# Nanobody variants against a Brevundimonas DUF1902 domain-containing protein

Target, a DUF1902 domain-containing protein from Brevundimonas: MARYTVTAVWDAEAGVYWSQSNIVGLNVEAETLGEFVDLVETLAPSLMRDNDQQPGPITITGETAMKAAS

Starting nanobody, numbered sequentially along the chain: EVQLLESGGGEVQPGGSLRLSCAASGFTNSRRSISWYRQAPGKQREWVSTINFYGITNYAESVKGRFTISRDNAKNTLYLQMSSLRAEDTAVYYCAKMRLIPRGDNDEEEYFYWGQGTLVTVKP

Here is the predicted structure of the unmutated complex.
């Protein structure tokens, strides 16, 4: 079973999350994580099909620039 | 209103080269990825290459090493330099720019602005 990752990288200067992924061709930018996930879910199936990547589970991770209060 | 216009297509012999251009005009969100897609007769449109806001590029395996995506931000123009062309590269080539999508829509076509396409024919 193929396994895929998508990392939402926050760019504070641009005000967007941008993607790093082993899904070939998945290049998304979004202002919120919710929008980011929606874009990934919408675009990934066709990209996998177009590039002959076996369908499989997708793990989406993200980090913020904000530090946790501690 | 965003408009994308592809140009540079034509007929070429196998092994040849072409450079495609995509001129963007109208009001756009300037910080989105821009891509090339292609559609051969009777096939679904397939992704070819993307350049993101930071200039990071990636390519479909079928074109890697032969095609180079670039852009000129001053001219608001996207390029695809195609080399070592093969018959299987024959297709209508489209540029696509990421757009904001209203919540609730999950159609891939609604996530991009699309051009009208330019035909590349690699002679057999």
């Amino acid at each position: 079973m193929a396994r895929y990752t998508v990392t939402a990288v926050w760019d504070a200067e641009a005000g967007v999350y941008w993607s790093q992924s082993n899904i070939v061709g998945l290049n998304v930018e979004a202002e919120t994580l919710g929008e980011f996930v929606d874009l990934v879910e919408t675009l990934a199936p066709s990209l996998m099909r177009d590039n002959d990547q076996q369908p499989g589970p997708i793990t989406i991770t993200g980090e913020t620039a904000m530090k946790a209060a501690s | 209103e965003v408009q994308l216009l592809e140009s540079g297509g034509g007929e070429v012999q196998p092994g040849g080269s072409l450079r495609l251009s995509c001129a963007a005009s109208g009001f756009t969100n300037s910080r989105r990825s821009i891509s090339w897609y292609r559609q051969a007769p009777g096939k679904q449109r397939e992704w070819v290459s993307t350049i993101n806001f930071y200039g990071i590029t990636n390519y479909a395996e079928s074109v890697k090493g032969r095609f180079t995506i670039s852009r000129d931000n001053a001219k608001n123009t996207l390029y695809l330099q195609m080399s070592s062309l093969r018959a299987e590269d024959t297709a209508v080539y489209y540029c696509a720019k990421m757009r904001l999508i209203p919540r609730g829509d999950n159609d891939e076509e609604e996530y991009f602005y699309w051009g009208q396409g330019t035909l590349v024919t690699v002679k057999p």

All structures and binding outcomes here were computed rather than measured, and reflect how a structure prediction model rated each variant's interface.

## Step 1: R31L and E108S

In the starting binder, Arg31 in CDR1 rested against the target's Ala14, while Glu108 in CDR3 touched target Leu43 and hydrogen-bonded to Ser46. With leucine and serine in their places, the variant ranked worse than the start. The model could not place it confidently on the target. Serine may be too short to reach the glutamate's partners, but either change could have been responsible.

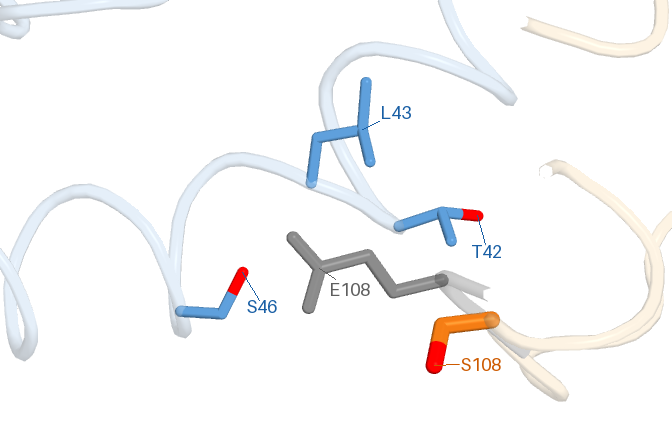
E108S near target Thr42, Leu43 and Ser46, with the old side chain in gray, the new one in orange and target residues in blue. Each close-up shows one of several predicted models, with close polar atoms joined by dashes; the text counts only contacts that most of the models share.

## Step 2: S33T and M98R

Threonine replaced the binder's Ser33 in CDR1, which hydrogen-bonded to target Glu29 through both backbone and side chain. Arginine replaced Met98 in CDR3, which lay against target Val28. Predicted affinity decreased, and no reliable binding arrangement emerged. A charge beside a hydrophobic valine could be costly, though the added methyl group at position 33 may also have mattered.

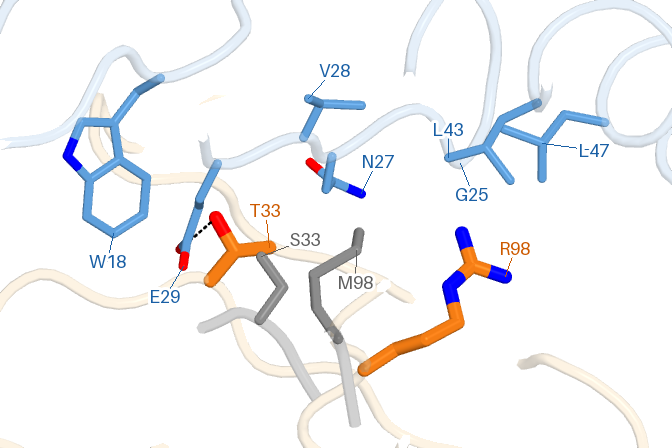
M98R and S33T, with target residues including Asn27, Val28 and Glu29.

## Step 3: N52Y and Y111L

The binder's Asn52 in CDR2, which only grazed target Trp18 and Glu29, became tyrosine. Its Tyr111 in CDR3, which sat against Leu39, Thr42 and Leu43 on a target helix and hydrogen-bonded to Thr42, became leucine. The pair came out behind the start in the prediction. The binder's placement was uncertain, and this step alone could not separate the two changes.

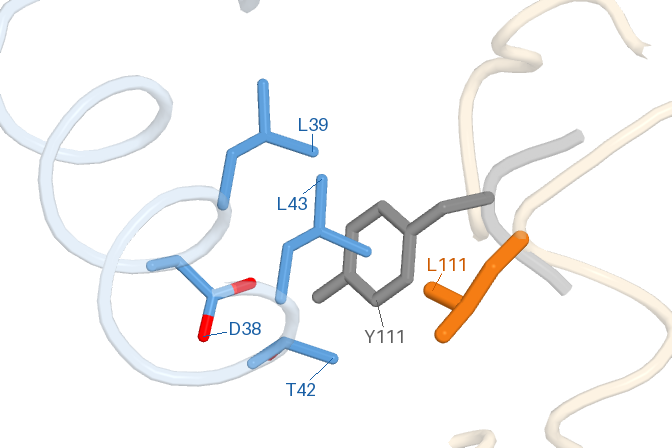
Y111L overlaid on the earlier design's pose, beside target Asp38, Leu39, Thr42 and Leu43.

## Step 4: R31T

Binder Arg31, in contact with target Ala14, was shortened to an uncharged threonine. Predicted affinity stayed about the same, and the start remained the current lead. Thr31 only brushed target Glu29. The binder also lost Tyr54's packing against target Asp11 and Tyr111's hydrogen bond to target Thr42, which suggests that these contacts contributed little.

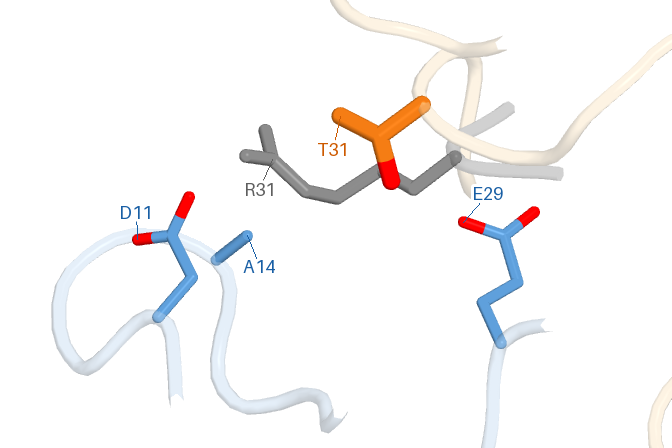
R31T with target Asp11, Ala14 and Glu29.

## Step 5: N106D

Asn106 in the binder's CDR3, in marginal contact with target Thr42, became aspartate, which is similar in shape but negatively charged. The variant ranked about level with the current lead and was not kept. Asp106 remained at the fringe of the interface, where its charge probably had little to act on.

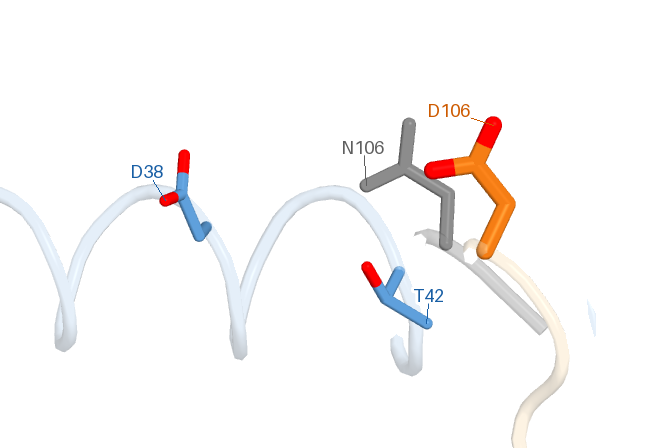
N106D with target Asp38 and Thr42.

## Step 6: Y111L

Leucine replaced binder Tyr111 as a single change, removing the ring that lay against target Leu39, Thr42 and Leu43, along with the hydroxyl group. The result was a far better predicted binder and became the current lead.

Leu111 kept the same packing partners without the hydrogen bond to Thr42. Nearby, binder Ile101 now reached target Leu39, and binder Arg103 reached target Gly34. The smaller aliphatic side chain probably let CDR3 settle more closely onto the helix. The gain came despite the binder's Glu46 now lying near the target's Asp50, a like charge. It also pointed to N52Y as the likely liability in step 3.

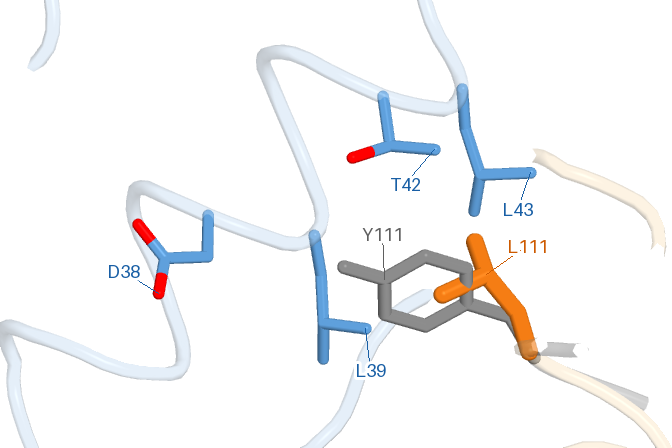
Y111L with target Asp38, Leu39, Thr42 and Leu43.

## Step 7: N58H

In the current lead, Asn58 in CDR2 touched target Gly25 and hydrogen-bonded to Asn27, both in a loop. Changing it to histidine was predicted to destabilize the complex. His58 still bonded to Asn27 but lost the contact with Gly25, perhaps because its bulkier ring fitted less closely against the loop.

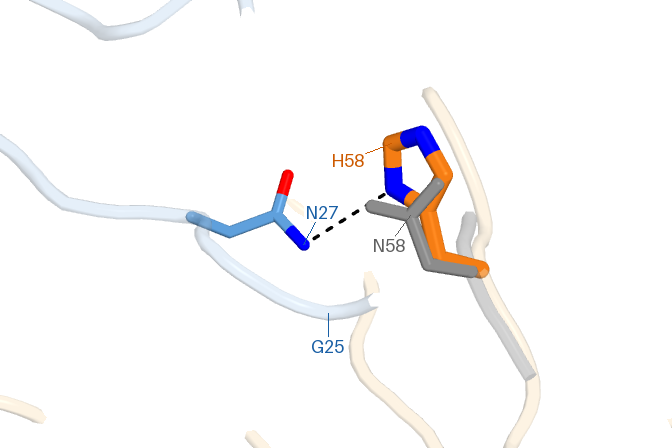
N58H with target Gly25 and Asn27.

## Step 8: N58D

The same binder residue, Asn58, facing target Gly25 and Asn27, was changed to aspartate. Predicted affinity increased, and N58D joined Y111L in the current lead. Asp58 retained the hydrogen bond to Asn27 and formed another to the backbone of Gly25. A carboxylate is about the size of an amide and accepts hydrogen bonds more strongly, which probably suited this loop.

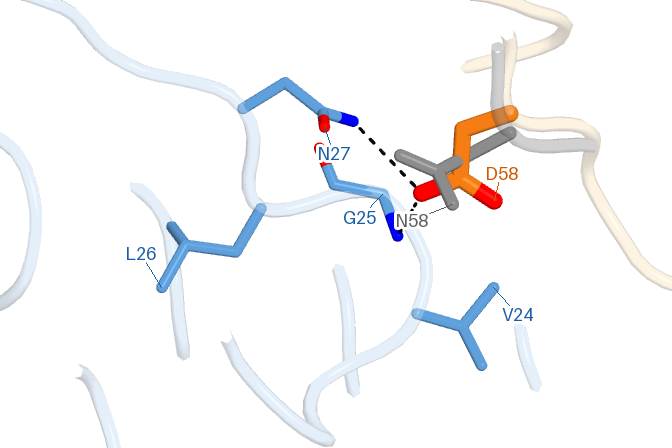
N58D with target Val24, Gly25, Leu26 and Asn27.

## Step 9: R103Y

Arg103 in the binder's CDR3 lay along the target helix, hydrogen-bonding to the backbone of Gly34 and forming a salt bridge with Asp38. With tyrosine there, the design ranked worse. Tyr103 found no consistent partner, and the backbone of binder Gly104 lost its hydrogen bond to Asp38. Arginine's charge and reach may have held this stretch of CDR3 in place.

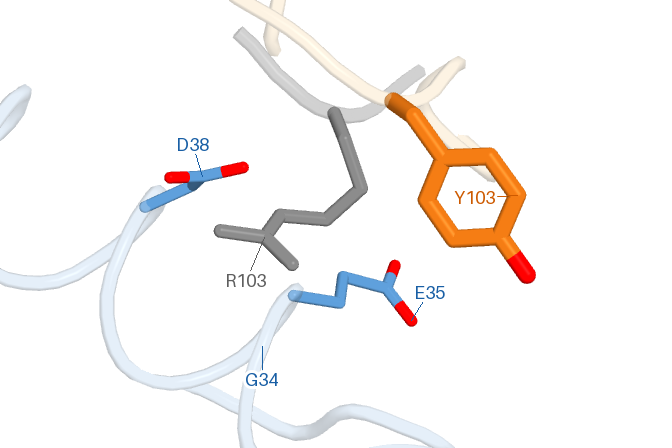
R103Y with target Gly34, Glu35 and Asp38.

## Step 10: Y59V and M98L

Valine replaced the binder's Tyr59 in CDR2, which scarcely reached target Val24, and leucine replaced its Met98, which contacted target Val28 and Leu39. This variant came out ahead in the prediction, and both changes entered the current lead.

Each new residue kept its predecessor's contacts, while binder Ser33 lost its side-chain hydrogen bond to target Glu29, so the contacts did not explain the gain. The less flexible leucine may suit the hydrophobic patch, but neither change was tested alone.

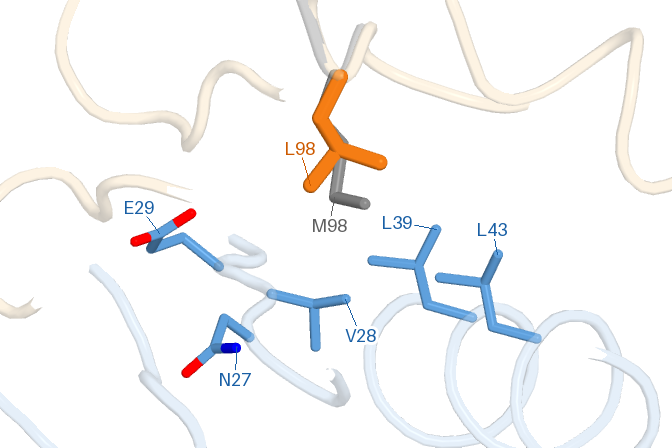
M98L with target residues including Val28, Leu39 and Leu43.

## Step 11: N106F

Binder Asn106, still only skimming target Thr42, became a large, hydrophobic phenylalanine. This made a poorer predicted binder than the current lead. The ring gained no real packing. At target Glu29, binder Ser33 regained its side-chain hydrogen bond while the backbone of binder Phe53 lost one. Since aspartate had been tolerated, this peripheral position may prefer a small polar residue.

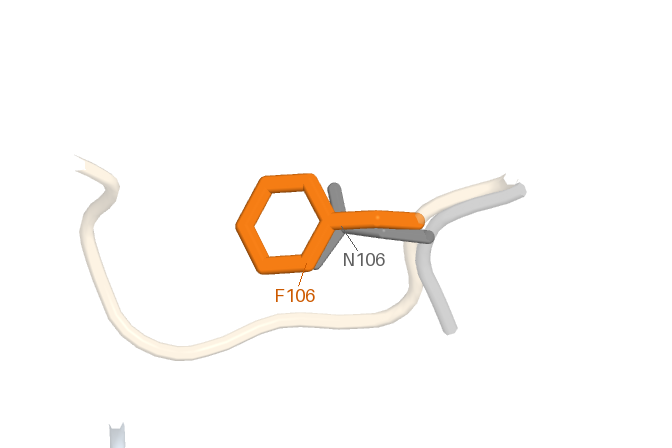
N106F, with no target residue close enough to be drawn.

## Step 12: L111V

The binder's Leu111, nestled against target Leu39, Thr42 and Leu43, was trimmed by one carbon to valine. Predicted affinity decreased sharply, and the model no longer settled on a bound arrangement. Valine is shorter and branches nearer the backbone, so it probably could not reach across the helix surface. Taken with tyrosine, this suggested a narrow size preference centered on leucine.

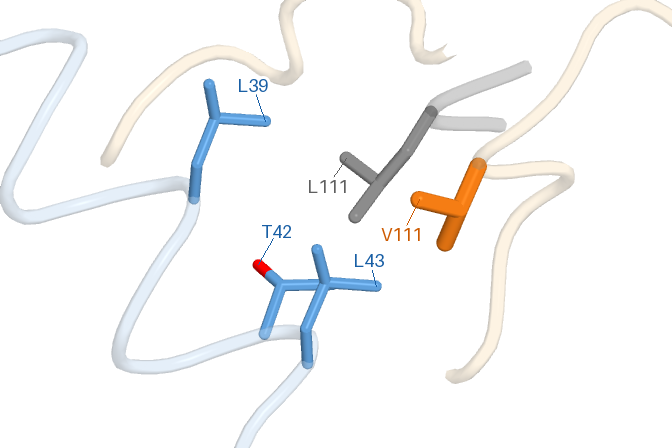
L111V with target Leu39, Thr42 and Leu43.

## Step 13: F112M

The neighboring binder residue, Phe112, leaned on target Leu43. Swapping it for methionine gave a design that ranked far worse. Met112 still touched Leu43, and binder Ser33 recovered its side-chain bond to target Glu29, leaving the drop unexplained by the contacts. A broad, rigid ring may support the shape of CDR3 in a way that a flexible chain cannot.

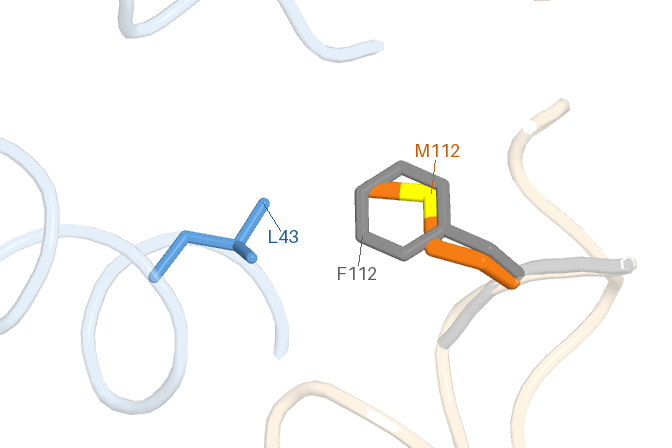
F112M with target Leu43.

## Step 14: L98H and R103Q

Histidine replaced binder Leu98, which contacted target Val28 and Leu39, and glutamine replaced binder Arg103, the partner of target Gly34 and Asp38. Together they were predicted to destabilize the complex greatly.

His98 kept Val28 and hydrogen-bonded to target Glu29 but left Leu39, while Gln103 hardly reached Asp38. Binder Ile101 also lost Leu39, and binder Asp58 lost its bond to target Asn27. The new polar contacts apparently could not make up for the lost packing and salt bridge, although each change's share was unknown.

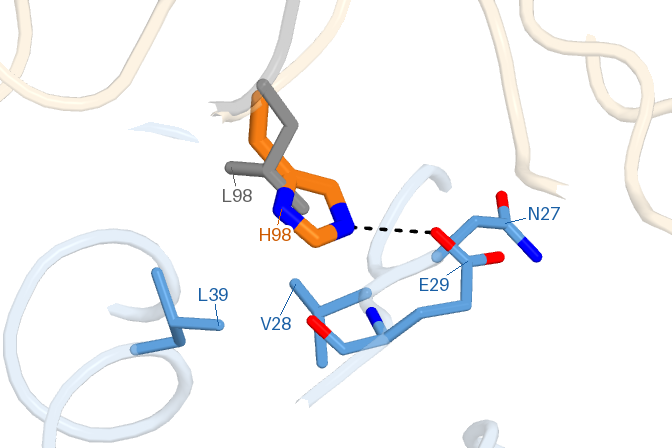
L98H with target Asn27, Val28, Glu29 and Leu39.

## Step 15: S33A and R103T

In the current lead, Ser33 bonded through its side chain to the backbone of target Asn27, and through its own backbone to target Glu29. It became alanine, while binder Arg103, paired with target Asp38, became threonine. The variant came out behind in the prediction. Ala33 kept only the bond to Glu29, Thr103 just grazed Asp38, and binder Asp58 lost its bond to Asn27. The missing hydroxyl, the missing charge or both could account for this.

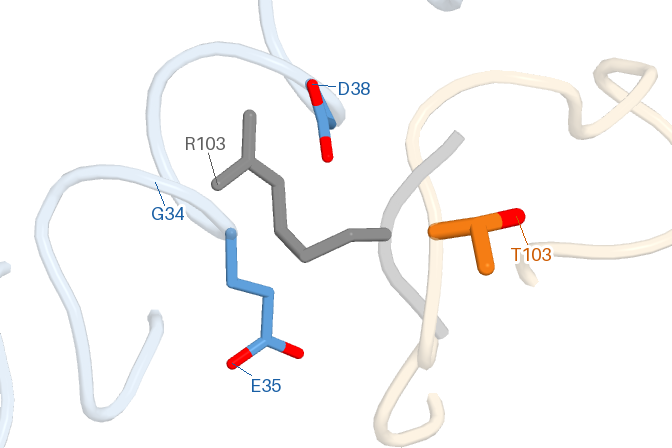
R103T with target Gly34, Glu35 and Asp38.

## Step 16: G104K

Gly104 in the binder's CDR3 hydrogen-bonded through its backbone to target Asp38. When it became a positively charged lysine, predicted affinity decreased. Lys104 made only glancing contact with Asp38. Target Glu35 lost both its salt bridge with binder Arg32 and its bond to the backbone of binder Ile101, and target Glu29 traded a bond with binder Phe53 for one with Ser33. Glycine may permit a loop shape that lysine disfavors.

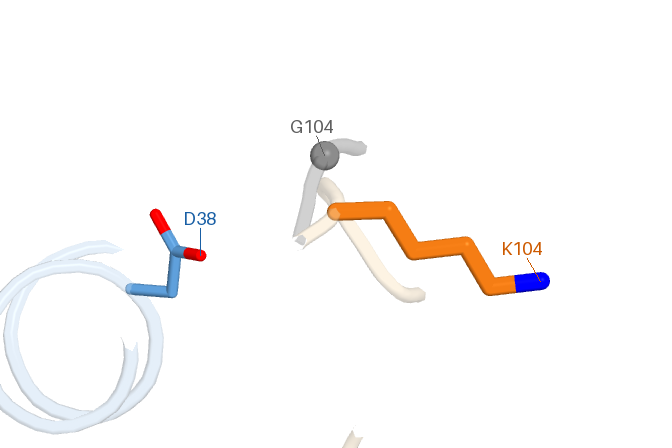
G104K with target Asp38.

## Step 17: R103I

Binder Arg103, which engaged target Gly34 and Asp38, was changed to a hydrophobic isoleucine. The design ranked worse than the current lead. Ile103 still touched Gly34 but could form neither the hydrogen bond nor the salt bridge. A new bond from binder Asn106 to Asp38 apparently did not compensate. As with tyrosine, losing arginine's polar contacts was the likely cost.

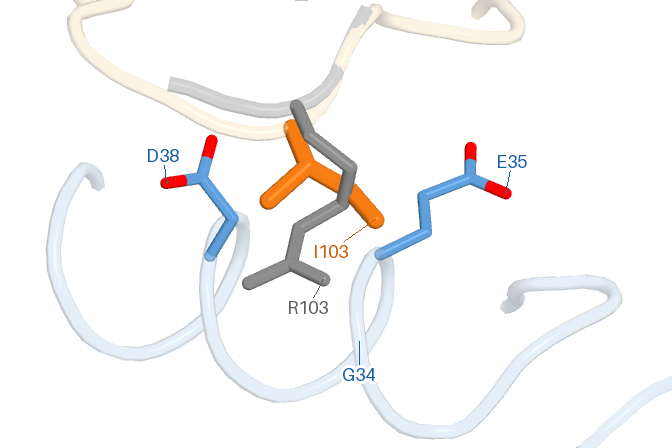
R103I with target Gly34, Glu35 and Asp38.

## Step 18: N52Y

Tyrosine was introduced alone at binder Asn52, which lightly touched target Trp18 and Glu29. The outcome was a far poorer predicted binder. Tyr52 pressed against target Trp18 and Asn27, while binder Tyr54 lost its own contact with Trp18. The added ring probably crowded out a better-placed neighbor, a reading consistent with step 3.

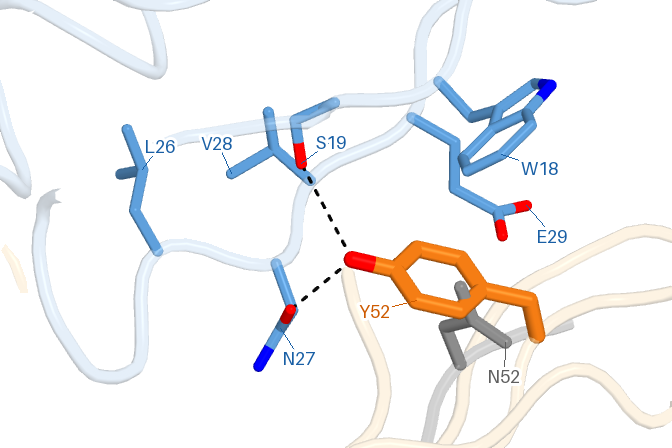
N52Y with target residues including Trp18, Asn27 and Glu29.

## Step 19: D58H

Histidine replaced binder Asp58, which hydrogen-bonded to target Asn27 and the backbone of Gly25. The variant came out far behind in the prediction. As in step 7, His58 held only Asn27. The larger drop here fitted the idea that aspartate's bond to Gly25 was worth more than asparagine's simple contact.

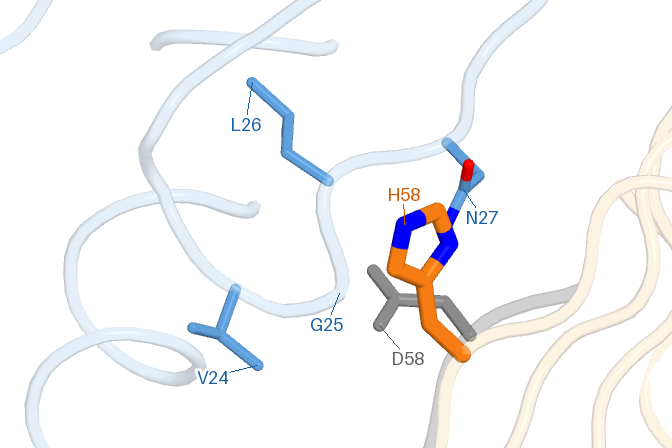
D58H with target Val24, Gly25, Leu26 and Asn27.

## The design with N58D, Y59V, M98L and Y111L

The best design overall was the lead from step 10. It ranked far better than the start, and its interface was predicted with confidence.

Final sequence: EVQLLESGGGEVQPGGSLRLSCAASGFTNSRRSISWYRQAPGKQREWVSTINFYGITDVAESVKGRFTISRDNAKNTLYLQMSSLRAEDTAVYYCAKLRLIPRGDNDEEELFYWGQGTLVTVKP

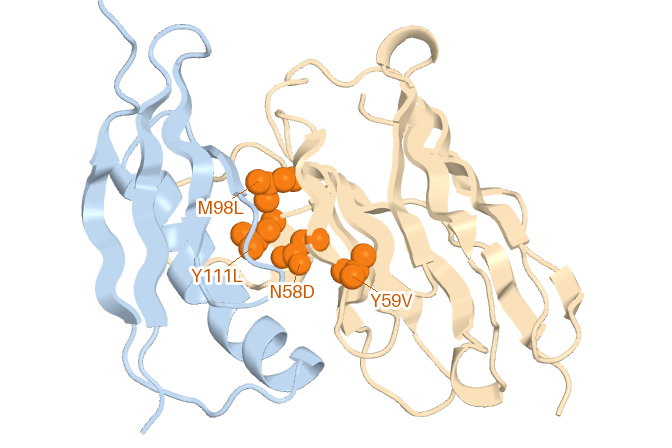
The whole final complex, with the target in pale blue, the binder in pale orange and the side chains that differ from the start as orange spheres.

## What this target wants from a binder

The predictions favored closely fitted hydrophobic side chains on the target's Val28, Leu39, Thr42 and Leu43. Leucine at binder position 111 far outranked both tyrosine and valine, and phenylalanine at 112 far outranked methionine. Leucine also appeared to suit binder position 98, although it arrived together with Y59V.

Around that patch, they favored specific polar partners: arginine at binder position 103 for target Gly34 and Asp38, glycine at 104 for the backbone bond to Asp38, and aspartate at 58 for target Gly25 and Asn27. The modelled interface also included the binder's framework Trp47 against target Val24, Gly25, Leu47 and Asn51, and binder Tyr54 and Ile56 against target Trp18, none of which was varied.

The predictions argued against tyrosine at binder position 52, phenylalanine at 106, histidine at 58 and the loss of Arg103. Arginine and histidine at 98 appeared only in pairs that ranked worse. Where a small polar residue only brushed the target, the predictions favored keeping it small over adding an aromatic ring.